The target is a putative arsenate reductase.

Target sequence: MSADSTTKFGFVCVQNAGRSQMSTAFAERERERRDLEDSVEILTGGTHPADHVHEEVVEVMGEEGFDLSERTPREVSTDELESCDIVATMGCSTLELDAETVDVRDWALDDPDGQEMEQVREIRDDIEQRVVDLFDEFNPDD

Starting minibinder: GPFDKYYDVYKELFGEKFEIIYQKVKKGEKLTPRQLIFLRRMMRYLKKQAKEEGGEEKEMYQEMYEFARQVLRRQLKKYQ

Computed backbone of the complex, before any changes:
Amino acid sequence: MSADSTTKFGFVCVQNAGRSQMSTAFAERERERRDLEDSVEILTGGTHPADHVHEEVVEVMGEEGFDLSERTPREVSTDELESCDIVATMGCSTLELDAETVDVRDWALDDPDGQEMEQVREIRDDIEQRVVDLFDEFNPDD
Amino acid sequence: GPFDKYYDVYKELFGEKFEIIYQKVKKGEKLTPRQLIFLRRMMRYLKKQAKEEGGEEKEMYQEMYEFARQVLRRQLKKYQ
């Protein structure tokens, strides 16, 4: 019954060390730029988390002014993801979410792990645009 | 329409945000993205209640879920 002014985004990949970490960082920046800290909640995790954010991801995000070196990958459950309004999935096709009760977006993005740095930058830039588009779509003034 | 059979229950559970959705659906209007979020939240609640309840109450929540799902499917077609 409470007034619901909050939109919850989930960003999930396999390791939570590349794609979903970049997505989360850009989403946090969009949230801040748009003054949406009270209106947007962000969840991230992986189905099989790594120990650390990938070094190449830390580097390319550093080029954009982010410091991801202290971020810690975490495991996320389907229950947590099903509490989200929108979930962007990135290369974790075995994750089974109820796509009717959660708006599931399949961001078919290459895994940056083991890629040349220019390819990692291309993945980063694609993610940035997708995050911007997502925030544009769910404008709280609707 | 799909909400009519259980209107009072929807309204009691979901309040004014449901009423806005109800009136727009009745008029054949397109729901906003945030209203679609709320519709999906209604569906998640109804699905959870149907799992937790038995008997006639379970059947009511299941039917309410299916009516809301019908609305969602019609609305998503408007976005194609």

Every structure and binding outcome here comes from computation; none has been measured.

Is R69K a good idea or a bad idea for binding?

Prediction: Neither, really; binding holds steady. On the binder's fourth helix, lysine forms a salt bridge to the target's E100 just as arginine does. The starting design stays.

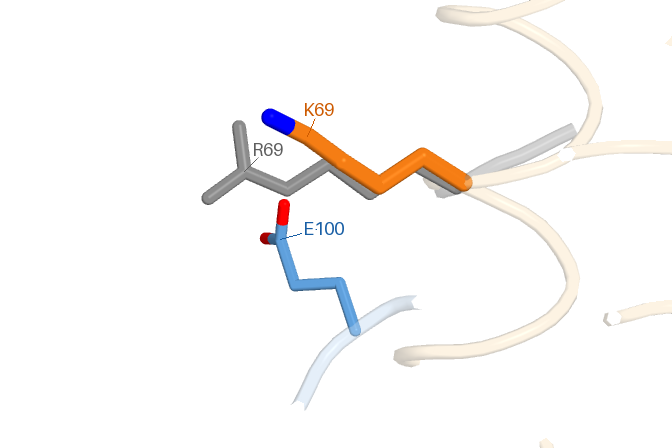
R69K beside target E100, with the old side chain gray, the new one orange and the target blue. Only one of the repeated predictions is pictured each time, with dashes for its possible hydrogen bonds; the discussion ignores those that don't recur across predictions.

Would K17S improve on the best design so far?

Prediction: No, the two are roughly equal. K17, on helix 2, hydrogen-bonds to the backbone of target D4. The shorter serine finds no lasting contact, apparently at little cost, and is not adopted.

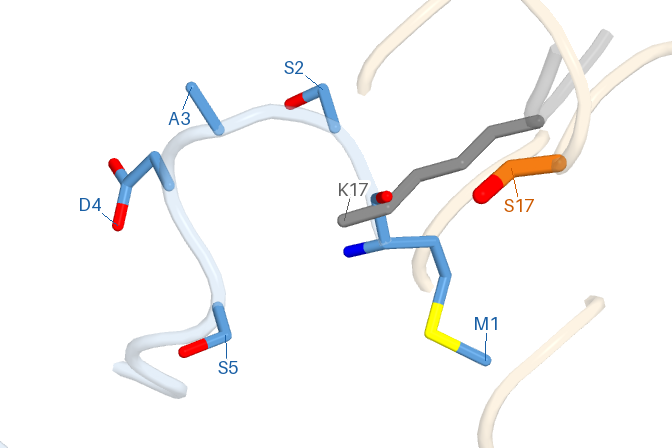
K17S near target residues M1 through S5.

Does I37M make the complex less stable?

Prediction: No, it becomes more stable. On helix 3, isoleucine rests against the target's D85, I86 and F138. Methionine trades I86 for T7, perhaps because its flexible, unbranched chain fits this surface better. Binder R41 also takes over from R34 in bonding to the backbone of target D4. I37M carries forward.

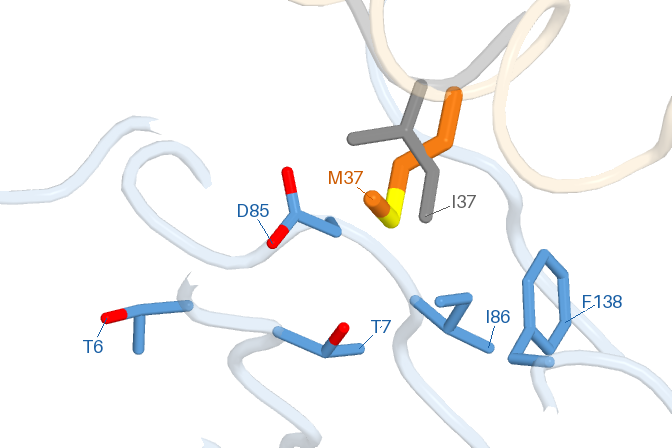
I37M among target T7, D85, I86 and F138.

Is the R41K design expected to bind more strongly?

Prediction: Yes, it appears to. Lysine preserves this helix 3 position's salt bridge to target D85 and hydrogen bond to the T6 backbone. It bonds to the backbone of A3 instead of D4 and nestles against D4 and D85, while binder R44 gains a bond to the target's C84 backbone. The slimmer charged group may fit more snugly. R41K is kept.

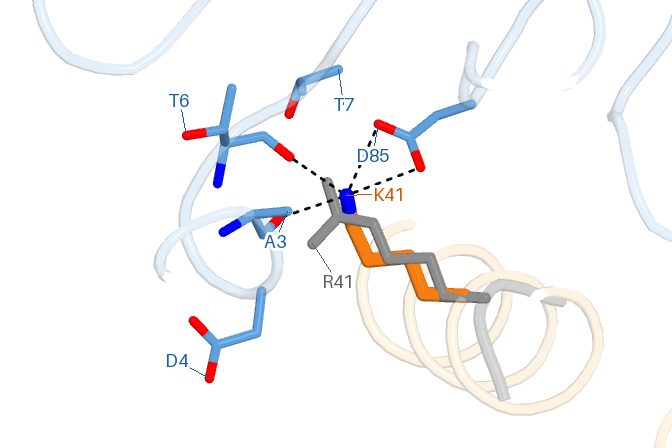
R41K with target A3, D4, T6 and D85.

Plainly put, does K47R help or harm binding?

Prediction: Neither, really. Either positive side chain reaches from helix 3 to form a salt bridge with target D98. K47 stays.

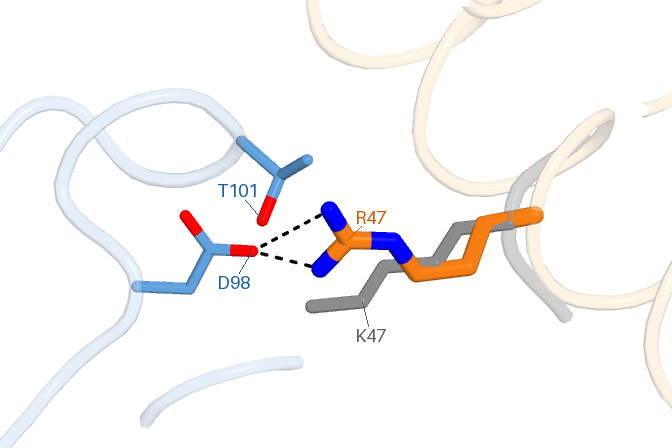
K47R beside target D98 and T101.

How about R40D: good or bad for binding?

Prediction: Bad; binding drops sharply. R40, on helix 3, forms a salt bridge with target D103, lies against T101 and hydrogen-bonds to the E100 backbone. With aspartate, the binder cannot be placed reliably, so its contacts are unknown. Repulsion from this acidic patch is a plausible cause, and R40 stays.

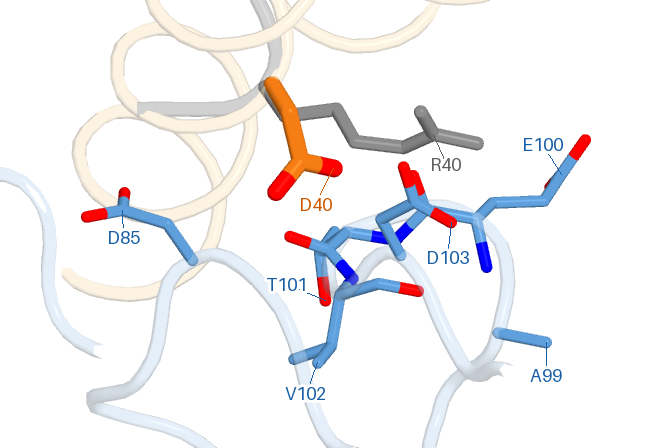
R40D laid onto the earlier design's pose, near target E100, T101 and D103.

Would M37F and F38E together be an improvement?

Prediction: No, a large step backward. Beforehand, binder M37 touches target T7, D85 and F138, and its neighbor F38 touches target D4. The new design yields no trustworthy bound structure. A bulky ring might crowd the site, or glutamate might repel D4, but the effects cannot be separated. Both mutations are dropped.

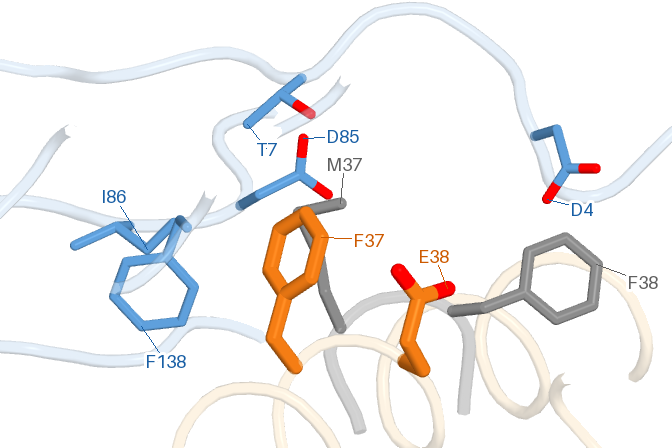
M37F and F38E with target D4, T7, D85 and F138.

Does M37L loosen the association?

Prediction: Yes, it becomes less stable. Leucine still meets target D85 and F138 but misses T7. Binder R34 loses its hydrogen bond to the F138 backbone and picks up contact with target D142. Both side chains at 37 are hydrophobic, so shape seems to matter. M37 remains.

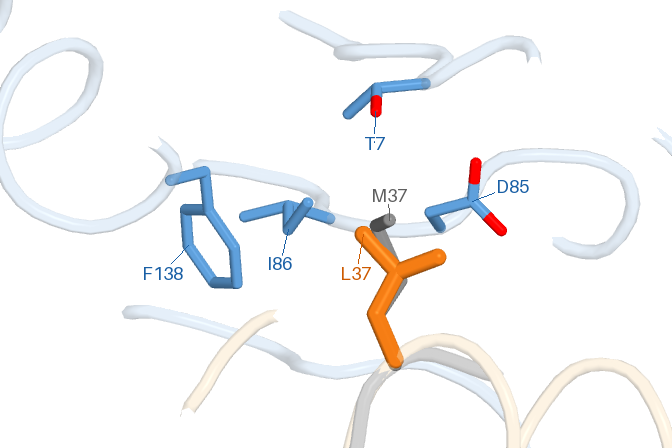
M37L among target T7, D85, I86 and F138.

Should the R44H design hold the target more tightly?

Prediction: No, it appears to bind more weakly. From helix 3, R44 forms a salt bridge with target D85 and hydrogen-bonds to the backbones of C84 and T101. Histidine merely leans on T101, probably lacking the reach and charge for the rest. Binder R40 also loses its bridge to target D103, despite gaining backbone bonds nearby. R44 stays.

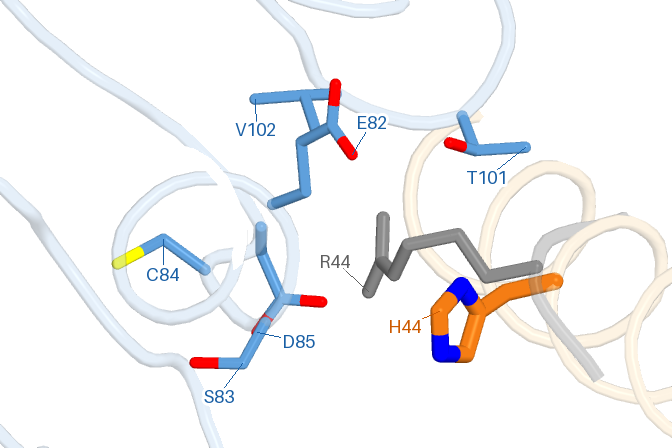
R44H with target C84, D85 and T101.

Does R69M help binding or harm it?

Prediction: Neither, really. Methionine stays against target E100 but gives up the salt bridge. That charge pair seems dispensable, possibly because binder R73 also pairs with E100. The mutation is not adopted.

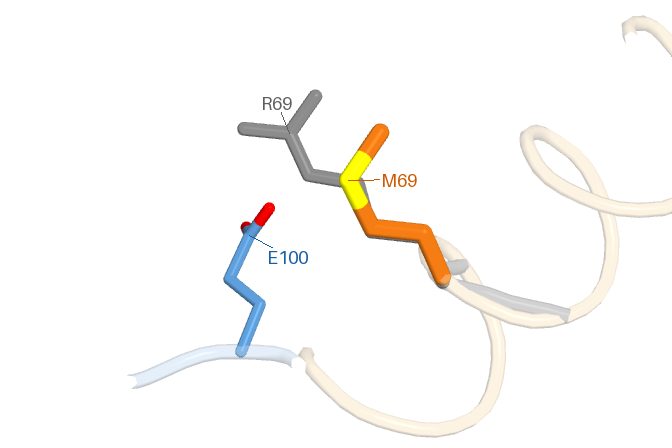
R69M beside target E100.

Is K41M a good move or a bad one?

Prediction: A bad one; binding falls steeply. Lysine's salt bridge to target D85 and its bonds to the A3 and T6 backbones vanish, leaving methionine touching only target M1. Binder R34 also loses its bond to the target's F138 backbone. The position appears to need a positive hydrogen-bond donor, so K41 stays.

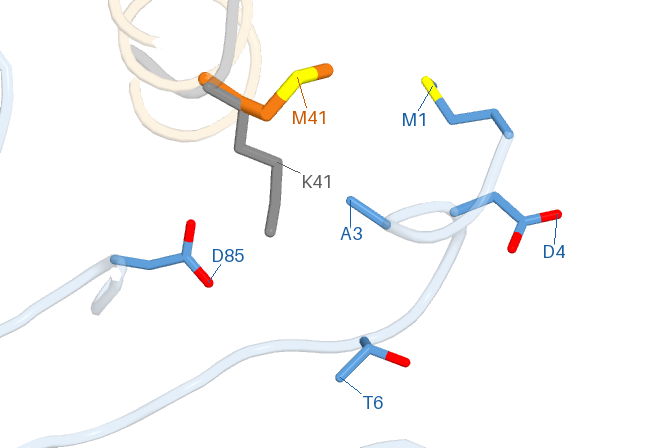
K41M with target M1, A3, T6 and D85.

Would K11Y with M37K beat the best design so far?

Prediction: No, it falls far behind. Position 11, on helix 1, has no persistent target contact before or after. K37 still touches target D85 and F138 and hydrogen-bonds to T7 and the T6 backbone, but binder R34 loses its hold on T7 and F138. A charge at 37 may disturb R34, though K11Y could share the blame. Neither is kept.

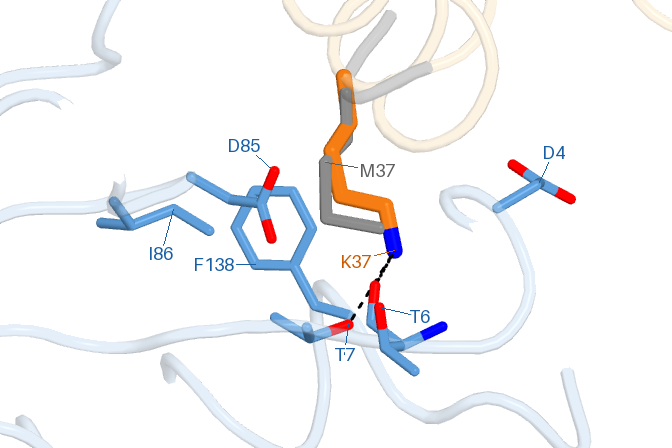
M37K among target T6, T7, D85 and F138.

Do K11L and K17S together destabilize the complex?

Prediction: No, it becomes more stable. S17 now hydrogen-bonds to target D4, replacing lysine's bond to that residue's backbone. L11, like K11, makes no lasting target contact. K17S alone made little difference in the starting design and K11L is untested alone, so the contacts do not settle where the gain comes from. Both carry forward.

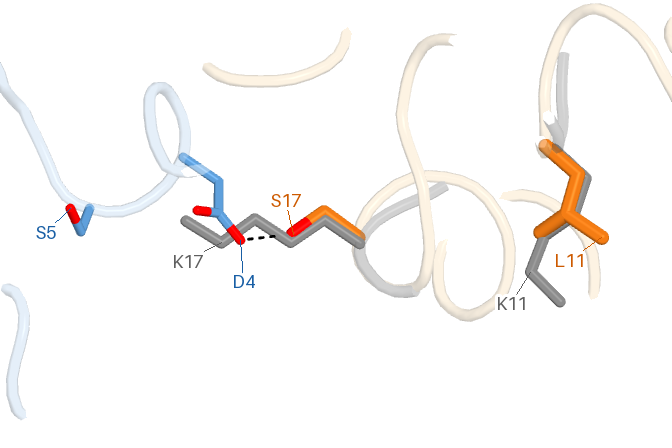
K17S and K11L, with target D4 and S5.

Is the P33Y design expected to bind more strongly?

Prediction: No, far more weakly. Proline, early in helix 3, sits against target E137 and F138. Tyrosine instead hydrogen-bonds to target D103, and binder R34 and M37 both lose their packing against F138. The large ring probably cannot fit where compact proline does. P33 stays.

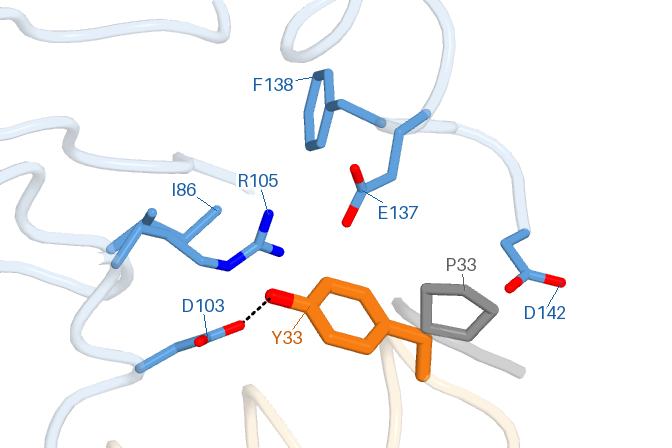
P33Y with target D103, E137 and F138.

In plain terms, does S17K plus M37L help or harm?

Prediction: It harms binding. Serine's hydrogen bond to target D4 gives way to a lysine that only grazes D4 and S5. Leucine retains methionine's partners this time, but binder R34 and K41 lose their bonds to the target's F138 and A3 backbones, respectively, and binder F38 leaves D4. The result fits leucine's earlier showing, though S17K may contribute. Both are dropped.

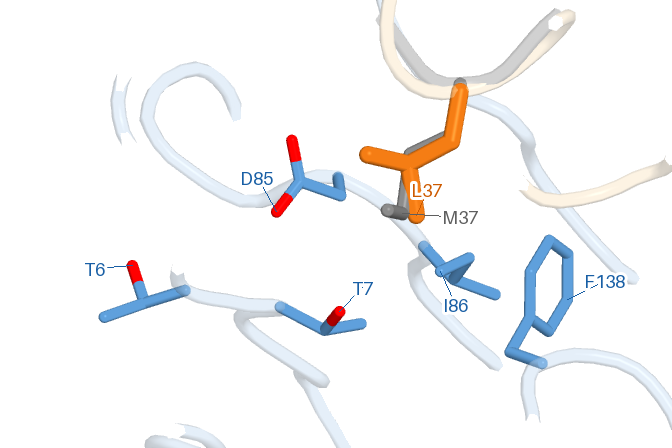
M37L with target T7, D85 and F138.

And K47N: good idea or bad idea?

Prediction: Bad idea; binding drops. Short, neutral asparagine loses the salt bridge to target D98 and finds no stable replacement. Since arginine was tolerated here, a long positive side chain seems to be what counts. K47 remains.

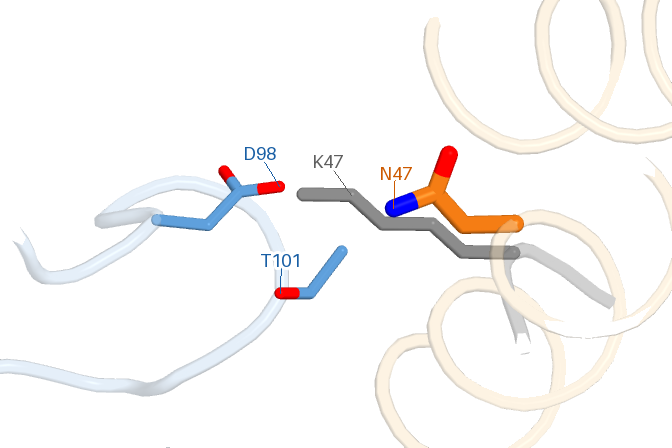
K47N near target D98 and T101.

Would K47Y combined with R69M be an improvement?

Prediction: No, a step backward. Y47 loses touch with target D98, M69 meets target E100 without a salt bridge, and binder K41 loses its bond to the target's A3 backbone. R69M alone was tolerated in an earlier design, making K47Y the likelier cause. Neither is adopted.

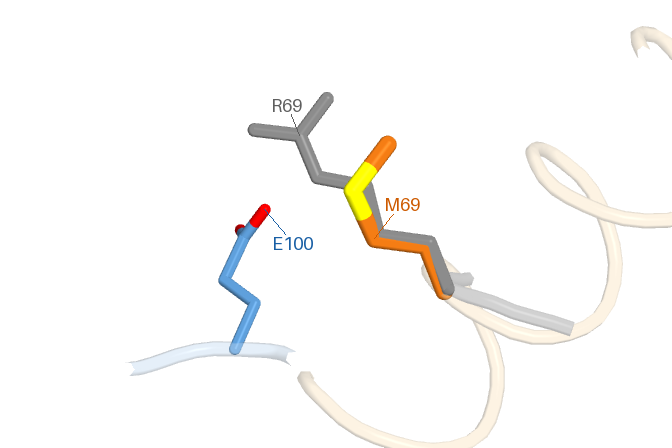
R69M next to target E100.

The best design overall carries K11L, K17S, I37M and R41K. It is predicted to bind far better than the start, with a confidently modelled interface.

Final sequence: GPFDKYYDVYLELFGESFEIIYQKVKKGEKLTPRQLMFLRKMMRYLKKQAKEEGGEEKEMYQEMYEFARQVLRRQLKKYQ

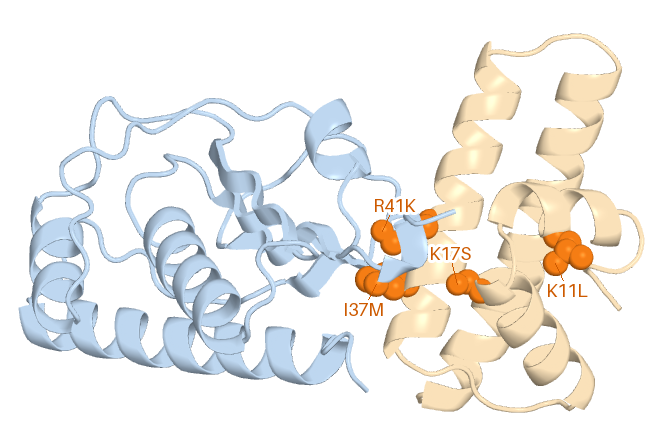
The final complex, with the target pale blue, the binder pale orange and the side chains that differ from the start as orange spheres.

For this target, the predictions favor a binder whose third helix offers long, positive side chains to acidic residues and exposed backbone. Binder R40 pairs with target D103, K41 and R44 with target D85, and lysine or arginine at 47 with target D98. At 41, lysine is preferred to arginine.

They also favor a close fit around target F138, with compact proline at binder position 33, methionine at 37, and R34 free to reach target T7 and F138. L11 and S17 are favored as a pair, for reasons the contacts leave unclear, while position 69 accepts arginine, lysine or methionine.

The changes to avoid, by these predictions, are reversing the charge at 40, removing it at 41, 44 or 47, and placing tyrosine at 33 or leucine at 37. Phenylalanine or lysine at 37 and glutamate at 38 also look risky, though each appears only alongside another mutation.